Designing an antibody Fv against a dimethylallyltransferase

The target is a dimethylallyltransferase from Gammaproteobacteria, or possibly one domain of it. The site centers on a loop rich in charged residues, along with a shorter loop and parts of the neighboring helices.

Target sequence: MIETLKSYQSRNNQQLDAWLDSYPFQQQRLVEAMRYALLLGGKRARPFLVYATGSIFGCSEDQLDTPAAAIECIHAYSLVHDDLPAMDDDELRRGKATCHIEFDEATAILTGDALQTLAFTILSEGTLAPFAESQRITMVKELAHASGAAGMCIGQALDLEARTAK

Starting antibody Fv: VH: EVQLVQSGAEVKKPGESLKISCKGSGYDFTDYAIGWVRQMPGKGLEWMGIIFPSPSKTRYSPSFQGQVTISADKSITTAYLQWSSLKASDTAMYYCARIANADLDDNEHWGQGTLVTVSS VL: DIVMTQTPLSSPVTLGQPASISCRSSQSLLDSEGDNVLYWLQQRPGQPPRLLIYEASNRASGVPDRFSGSGAGTDFTLKISRVEAEDVGVYYCMQRRKLPLTFGGGTKVEIK

In silico complex, binder last:
């Protein structure tokens, strides 16, 4: 179990790192902040649930990488914004400075915005085979509904993936 | 193999300056905050302040704001606690600690302590 | 600042008997991820503190299972199911929800 968790965690980190490496301006402060927020720590519990649930329904890890990466981007964005002075006003998370302390408030706001957008970039462009493209559109729709004005629902994204794997 | 090694015990007179150190090893120093904790003889633990080594930002407990300086040197992975003018009431044990990241590694690491004795 | 109130101040215990330590915070320690950001530390005589329990209920690596943490929000408990001689020391709760970080006053566990 611990070895499986670490395997999924490492897999998810590799995917997220690859998506971040695709940006053309790697030394740009915003990309550095995105990497800081996304790759510096975390249990990856939500990606783990995606992999574990998909495995129960016979999905391969390859077809689950895309939704697992997308949901972690949403999670990371929510933490960056929740820590802001106007929200929870937190300066410490996971033993480290929060994003707005490490950088500044403006950069943290943009980082959350960019991570949310990256989640949908990943769902739109990422590998999903053998899932159908209609299932891709459904995943995008469900993530957008779950992360929008109705609040964030990590469980809905996992349930969607479990249902579409059938 | 994360280690925090503090500088040795100090015996000082009131009015003298002092800078004690906490050297971290076995991890990426800039990834974690370093806290400083005072323990007066026979008393409990008091949080003095915390430094985030990058971008080298500090936060102090209100009781210690203006009384000490916390700093770090990333190039030698070392945090510092400094007084410009010691008082007899500064006699205490001082610990540094790397704040645990419960999401990745729940091990927390404390230095061995530095005993500072200030007597006239 | 979040005030941490710890009781009892002293807990003399017969070897093999349970001990229970209470910690109350002036504000909720629940964070936006649903974790209670409350830590328990042990300080044996002449030693630096060491982490026992993280996030209210999780034992740190190498901590015996006779130590358990419970509670949520503002009320937390550390229990030692059967006190051993090596458990003598002072126990602190500590909140890490908000800066400045704050400790409880400590509870001395000793063998009577």
């Amino acid at each position: 179990m611990i070895e499986t968790l670490k395997s999924y965690q490492s897999r998810n980190n590799q995917q997220l790192d690859a998506w971040l490496d695709s940006y053309p301006f790697q030394q740009q402060r915003l990309v550095e902040a995105m990497r800081y927020a996304l790759l510096l720590g975390g249990k990856r519990a939500r990606p783990f649930l995606v992999y574990a649930t998909g495995s129960i329904f016979g999905c391969s890890e390859d077809q689950l990488d895309t939704p697992a990466a997308a949901i972690e981007c949403i999670h990371a964005y929510s933490l960056v914004h929740d820590d802001l002075p106007a929200m929870d006003d937190d300066e410490l998370r996971r033993g480290k400075a929060t994003c707005h302390i490490e950088f500044d408030e403006a950069t943290a706001i943009l980082t959350g915005d960019a991570l949310q957008t990256l989640a949908f970039t990943i769902l739109s462009e990422g590998t999903l085979a053998p899932f159908a493209e209609s299932q891709r559109i459904t995943m995008v729709k469900e993530l957008a509904h779950a992360s929008g004005a109705a609040g964030m629902c990590i469980g809905q994204a996992l349930d969607l993936e479990a249902r579409t794997a059938k | 193999e994360v280690q925090l090694v503090q500088s040795g015990a100090e015996v000082k007179k009131p009015g003298e300056s002092l800078k004690i150190s906490c050297k971290g090893s076995g991890y990426d120093f800039t990834d974690y905050a370093i806290g400083w904790v005072r323990q007066m003889p026979g008393k409990g633990l008091e949080w003095m302040g915390i430094i985030f080594p990058s971008p080298s930002k500090t936060r102090y407990s209100p009781s210690f704001q203006g009384q000490v300086t916390i700093s770090a040197d990333k190039s030698i992975t070392t945090a510092y606690l400094q007084w410009s003018s010691l008082k007899a009431s500064d006699t205490a044990m001082y610990y540094c600690a790397r704040i645990a990241n419960a999401d990745l590694d729940d091990n927390e690491h404390w230095g061995q302590g530095t005993l500072v004795t200030v007597s006239s | 600042d979040i005030v941490m109130t710890q009781t009892p101040l002293s807990s003399p215990v017969t070897l093999g008997q349970p001990a229970s330590i209470s910690c109350r915070s002036s504000q909720s320690l629940l964070d936006s991820e649903g974790d209670n950001v409350l830590y328990w530390l042990q300080q044996r005589p002449g030693q630096p503190p060491r982490l026992l329990i993280y996030e209210a209920s999780n034992r740190a690596s190498g901590v015996p299972d006779r130590f358990s943490g419970s509670g949520a929000g503002t009320d937390f408990t550390l229990k030692i199911s059967r006190v051993e001689a090596e458990d003598v020391g002072v126990y602190y709760c500590m909140q890490r929800r908000k800066l400045p970080l704050t400790f409880g006053g400590g509870t001395k566990v000793e063998i009577k």

None of these binders has been made or tested, so all structures and binding outcomes are computed. Residues are numbered sequentially along each chain, not by an antibody scheme. Each mutant is built on and compared with the reference, the best design so far.

1. Heavy-chain Asp103→Ile replaces a residue that touches target Gly42 and forms a salt bridge with Arg94, while light-chain Ser32→Arg replaces one that hydrogen-bonds to target Arg93. Under these edits, the predicted interface is about as strong as before, and the starting design remains the reference. Ile103 rests against target Gly41, and Arg32 pairs with target Asp82 and Asp88. The new salt bridges may offset the lost one.

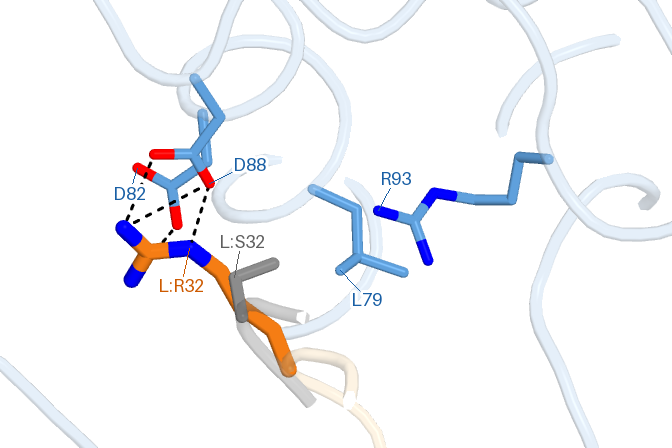
Light-chain Ser32→Arg near target Asp82, Asp88 and Arg93, with the old side chain gray, the new one orange and target residues blue. Here and below, any dashes link polar atoms that lie close in one sampled model; the description keeps to bonds found in a majority of the models.

2. Heavy-chain Ala100→Pro changes a residue that grazes target Arg94 and Gly95, and light-chain Leu30→Val changes one with no lasting contact. The mutant is expected to roughly equal the reference, which stays. Both new residues behave like the old ones, probably explaining the tie.

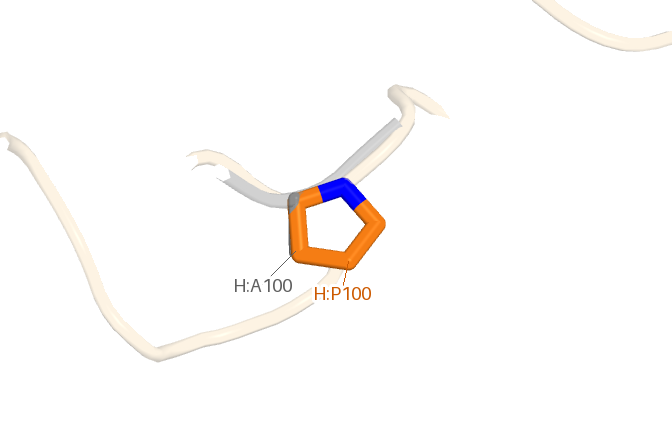
Heavy-chain Ala100→Pro, with no target residue close enough to draw.

3. Heavy-chain Ala100→Pro returns at the edge of the interface, now with heavy-chain Asn107→Ile at a position without steady contact. Predicted binding holds, and the reference is unchanged. Neither new residue adds a contact. Heavy-chain Ala102 gains a backbone hydrogen bond to target Arg94 as heavy-chain Ala33 loses one to Gly95, plausibly an even trade.

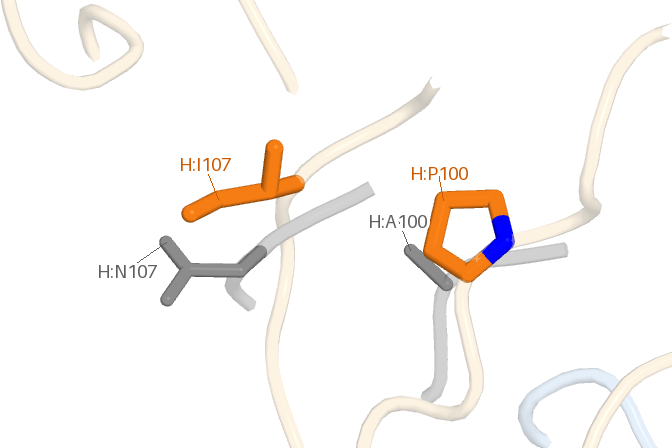
Heavy-chain Ala100→Pro and Asn107→Ile, with no target residue in drawing range.

4. Heavy-chain Lys57→Tyr replaces a side chain that lies against target Ile101 and hydrogen-bonds to its backbone. Light-chain Leu99→Gly removes one that touches target Glu91. Under this pair, the modelled interface weakens, and the edits are dropped. The mutant cannot be placed reliably on the target, so loss of those contacts is only a possible cause.

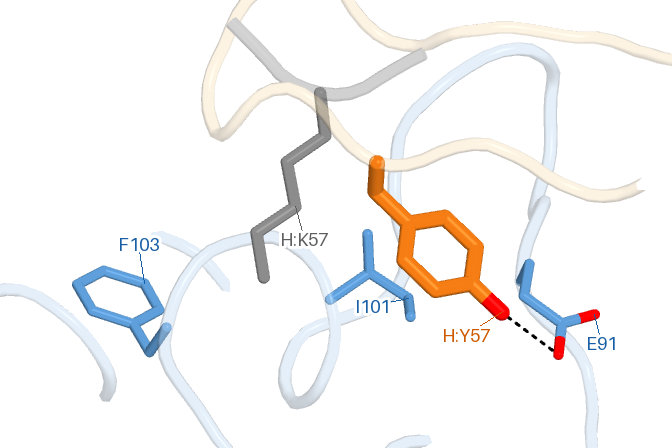
Heavy-chain Lys57→Tyr with target Glu91, Ile101 and Phe103.

5. Heavy-chain Asn101→Tyr and Asp103→Leu change two partners of target Arg94: the first hydrogen-bonds to its backbone, and the second pairs with its charge. The mutant is expected to fall far short of the reference. No trustworthy pose emerges, though bulkier, less polar residues may suit this arginine poorly.

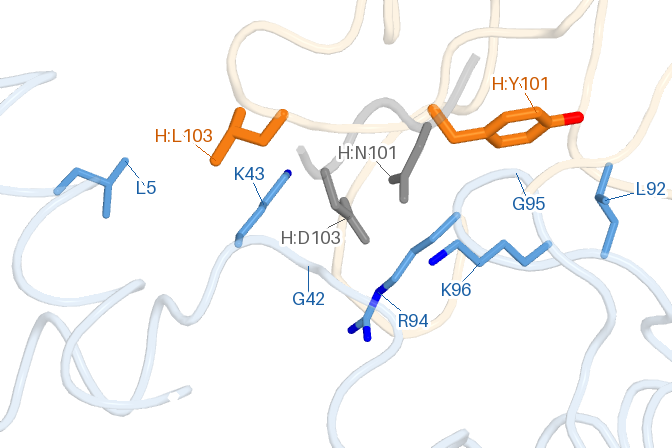
Heavy-chain Asn101→Tyr and Asp103→Leu with target Gly42, Lys43, Arg94 and Lys96.

6. Heavy-chain Ile50→Val trims a residue that brushes target Leu92, and light-chain Arg97→Lys changes a salt-bridge partner of target Asp90. Predicted binding worsens, so the reference stays. Both swaps are conservative, and the binding geometry is too uncertain to explain the loss.

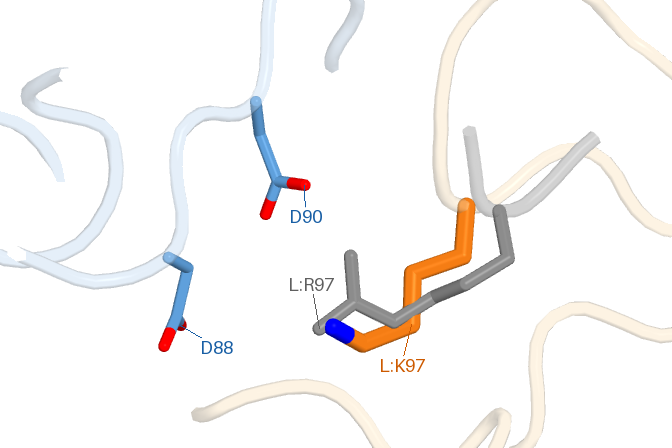
Light-chain Arg97→Lys with target Asp88 and Asp90.

7. Heavy-chain Asp28→Thr and light-chain Arg96→Glu alter two residues with no steady hold on the target. Under these edits, the predicted interface becomes far stronger, and this mutant is the new reference. Thr28 still makes no stable contact, and Glu96 only skims target Leu92. Elsewhere, heavy-chain Ala102 gains a backbone hydrogen bond to target Arg94, but mutant 3 gains that too without benefit. The contacts do not explain the result. Reversing a charge may suit the loop's basic residues, but neither edit is tested alone.

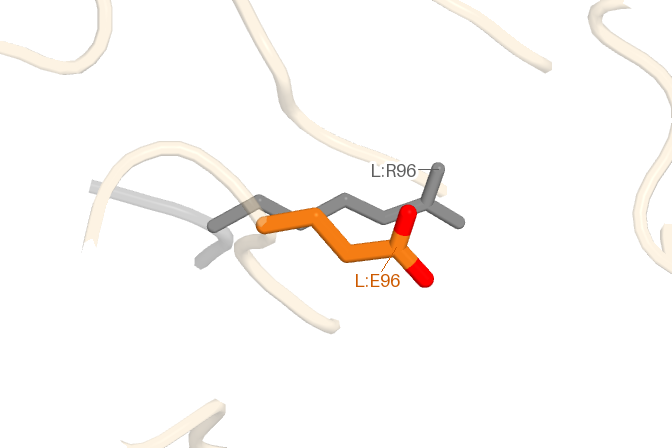
Light-chain Arg96→Glu, with no target residue near enough to show.

8. Heavy-chain Asn101→Gln lengthens a residue now only lightly touching target Arg94, Gly95 and Lys96. Heavy-chain Ala102→Arg replaces the backbone partner of Arg94. Given both, the mutant is expected to trail the reference and is set aside. Gln101 meets target Lys96, while Arg102 loses the hydrogen bond and brings its positive charge close to Arg94. Repulsion is a likely contributor.

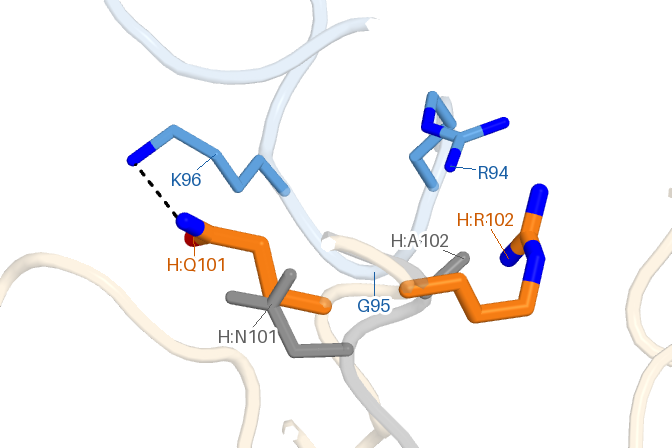
Heavy-chain Asn101→Gln and Ala102→Arg with target Arg94, Gly95 and Lys96.

9. Heavy-chain Pro53→Ile changes a residue without steady contact, and heavy-chain Ala102→Leu enlarges the one nestled against target Arg94. Predicted binding improves, and both edits join the reference. Leu102 keeps the backbone bond and the packing. Ile53 does not engage the target, but nearby heavy-chain Ser54 and Lys57 gain hydrogen bonds to target Glu102 and the Ile101 backbone, respectively. Leucine may fit the arginine's hydrocarbon stem, or removing proline may let its loop settle.

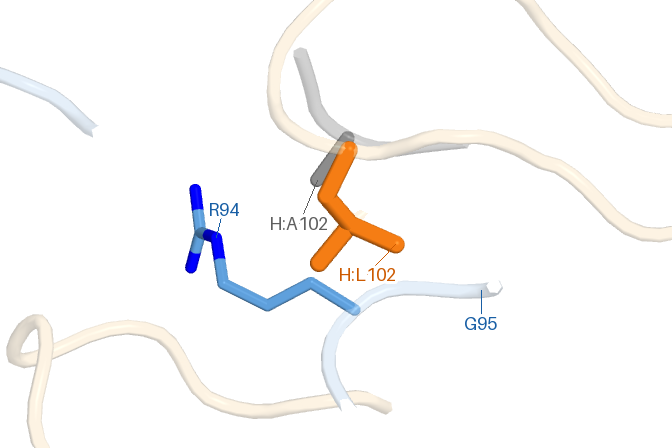
Heavy-chain Ala102→Leu with target Arg94 and Gly95.

10. Heavy-chain Phe52→His replaces a ring lying against target Leu92, Ala97 and Ile101. Light-chain Leu101→Val shortens a residue that just reaches target Leu92. The modelled interface becomes far weaker, and neither edit is kept. There is no dependable pose, but the more polar histidine may be a poor match for this nonpolar patch.

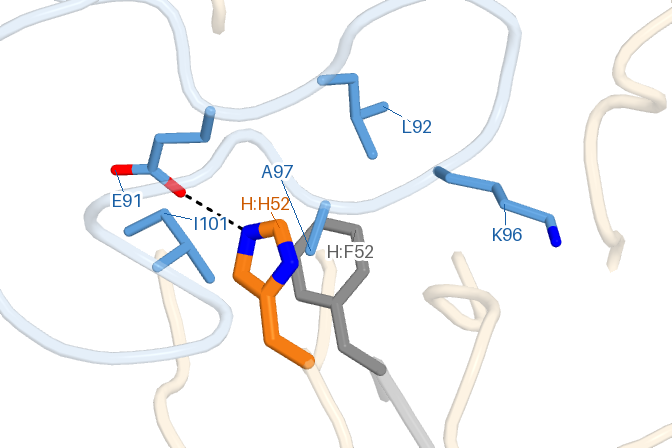
Heavy-chain Phe52→His with target Leu92, Ala97 and Ile101.

11. Heavy-chain Ala33→Pro and Asp106→Thr change residues with no consistent contact in the reference. Given these edits, the mutant is expected to bind about as well, and the reference stays. Pro33 leans on target Gly95. Light-chain Glu33 gains a salt bridge to target Arg93 while light-chain Asp31 loses one to Arg94, so the changes may cancel.

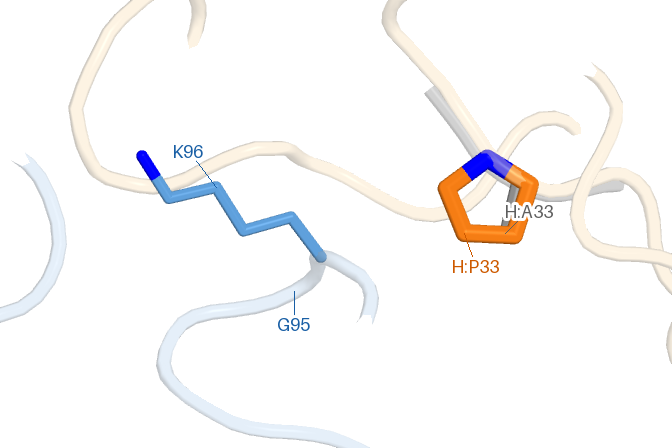
Heavy-chain Ala33→Pro with target Gly95 and Lys96.

12. Heavy-chain Arg59→Tyr and Asp103→Gly replace salt-bridge partners of target Glu91 and Arg94, respectively. Asp103 also hydrogen-bonds to the backbone of target Gly42. Computed binding worsens sharply, and the pair is dropped. Tyr59 sits against target Glu91 and Ile101, while Gly103 hardly reaches the target. Losing two salt bridges without replacement probably explains the drop, though each edit's share is unknown.

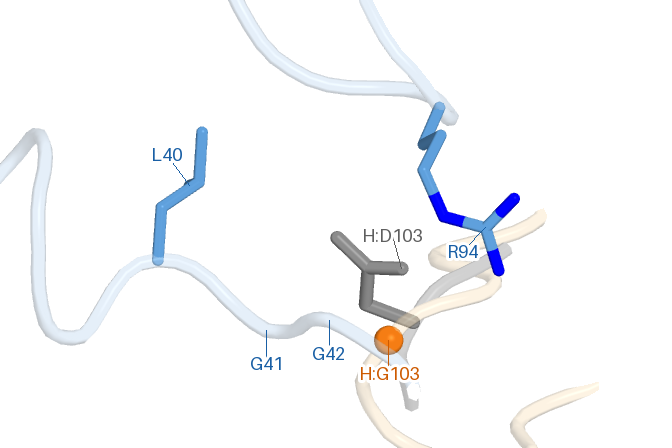
Heavy-chain Asp103→Gly with target Gly41, Gly42 and Arg94.

13. Heavy-chain Ala100→Thr changes a residue grazing target Arg94 and Gly95, and heavy-chain Leu102→Gln changes one packed against Arg94 and bonded to its backbone. Under these edits, the predicted interface is weaker, so the reference stands. Thr100 gains a backbone hydrogen bond to Gly95. Gln102 still touches Arg94 but loses its backbone bond, hinting that a nonpolar side chain seats this position better.

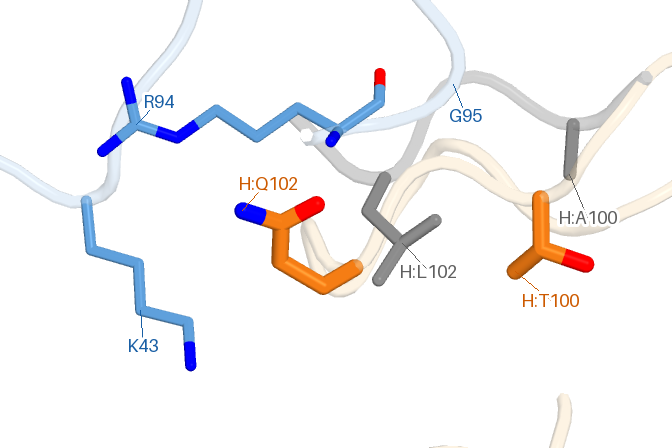
Heavy-chain Leu102→Gln and Ala100→Thr with target Lys43, Arg94 and Gly95.

14. Heavy-chain Ala33→Asn, at a position lacking steady contact, accompanies heavy-chain Ala100→Pro beside target Arg94 and Gly95. The mutant is expected to roughly match the reference and is not adopted. Asn33 hydrogen-bonds to the Gly95 backbone, and Pro100 stays peripheral. Loss of the salt bridge from light-chain Asp31 to Arg94 may offset the new bond.

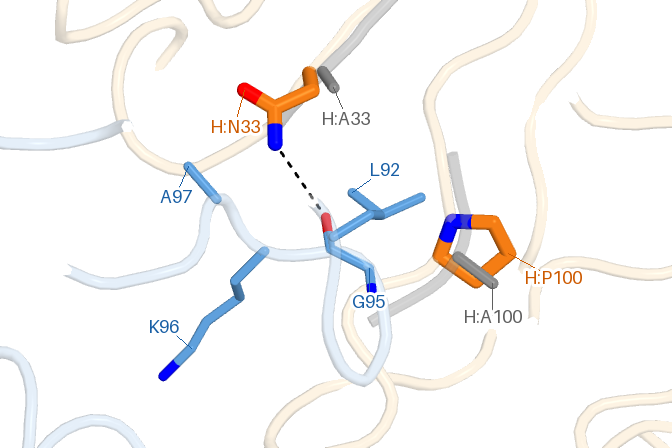
Heavy-chain Ala33→Asn and Ala100→Pro with target Leu92, Gly95, Lys96 and Ala97.

The best design is mutant 9, which has a confidently modelled interface and is predicted to bind far better than the start. It carries heavy-chain Asp28→Thr, Pro53→Ile and Ala102→Leu, plus light-chain Arg96→Glu.

Final sequence: VH: EVQLVQSGAEVKKPGESLKISCKGSGYTFTDYAIGWVRQMPGKGLEWMGIIFISPSKTRYSPSFQGQVTISADKSITTAYLQWSSLKASDTAMYYCARIANLDLDDNEHWGQGTLVTVSS VL: DIVMTQTPLSSPVTLGQPASISCRSSQSLLDSEGDNVLYWLQQRPGQPPRLLIYEASNRASGVPDRFSGSGAGTDFTLKISRVEAEDVGVYYCMQERKLPLTFGGGTKVEIK

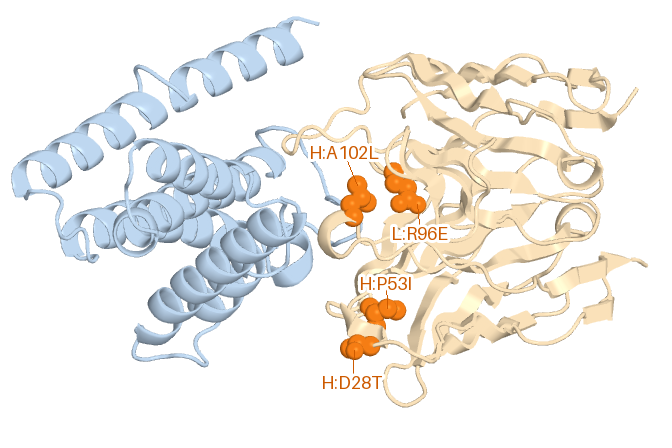
The final complex, with the target pale blue, the binder pale orange and side chains that differ from the start as orange spheres.

The predictions favor matching this site's charges locally. Target Arg94 takes acidic partners at heavy-chain Asp103 and light-chain Asp31 and Asp35, while target Glu91 and Asp90 take heavy-chain Arg59 and light-chain Lys98. The nonpolar patch of target Leu92, Ala97 and Ile101 appears to want a hydrophobic ring at heavy-chain Phe52, with Ser54 and Lys57 of that chain supplying hydrogen bonds nearby. At heavy-chain position 102, designs with alanine or leucine fare better than those with arginine or glutamine. The four retained edits are best kept in their pairs, since none is isolated.

The predictions argue against adding positive charge beside target Arg94, making the ring at heavy-chain position 52 more polar, or giving up salt bridges without forming new ones.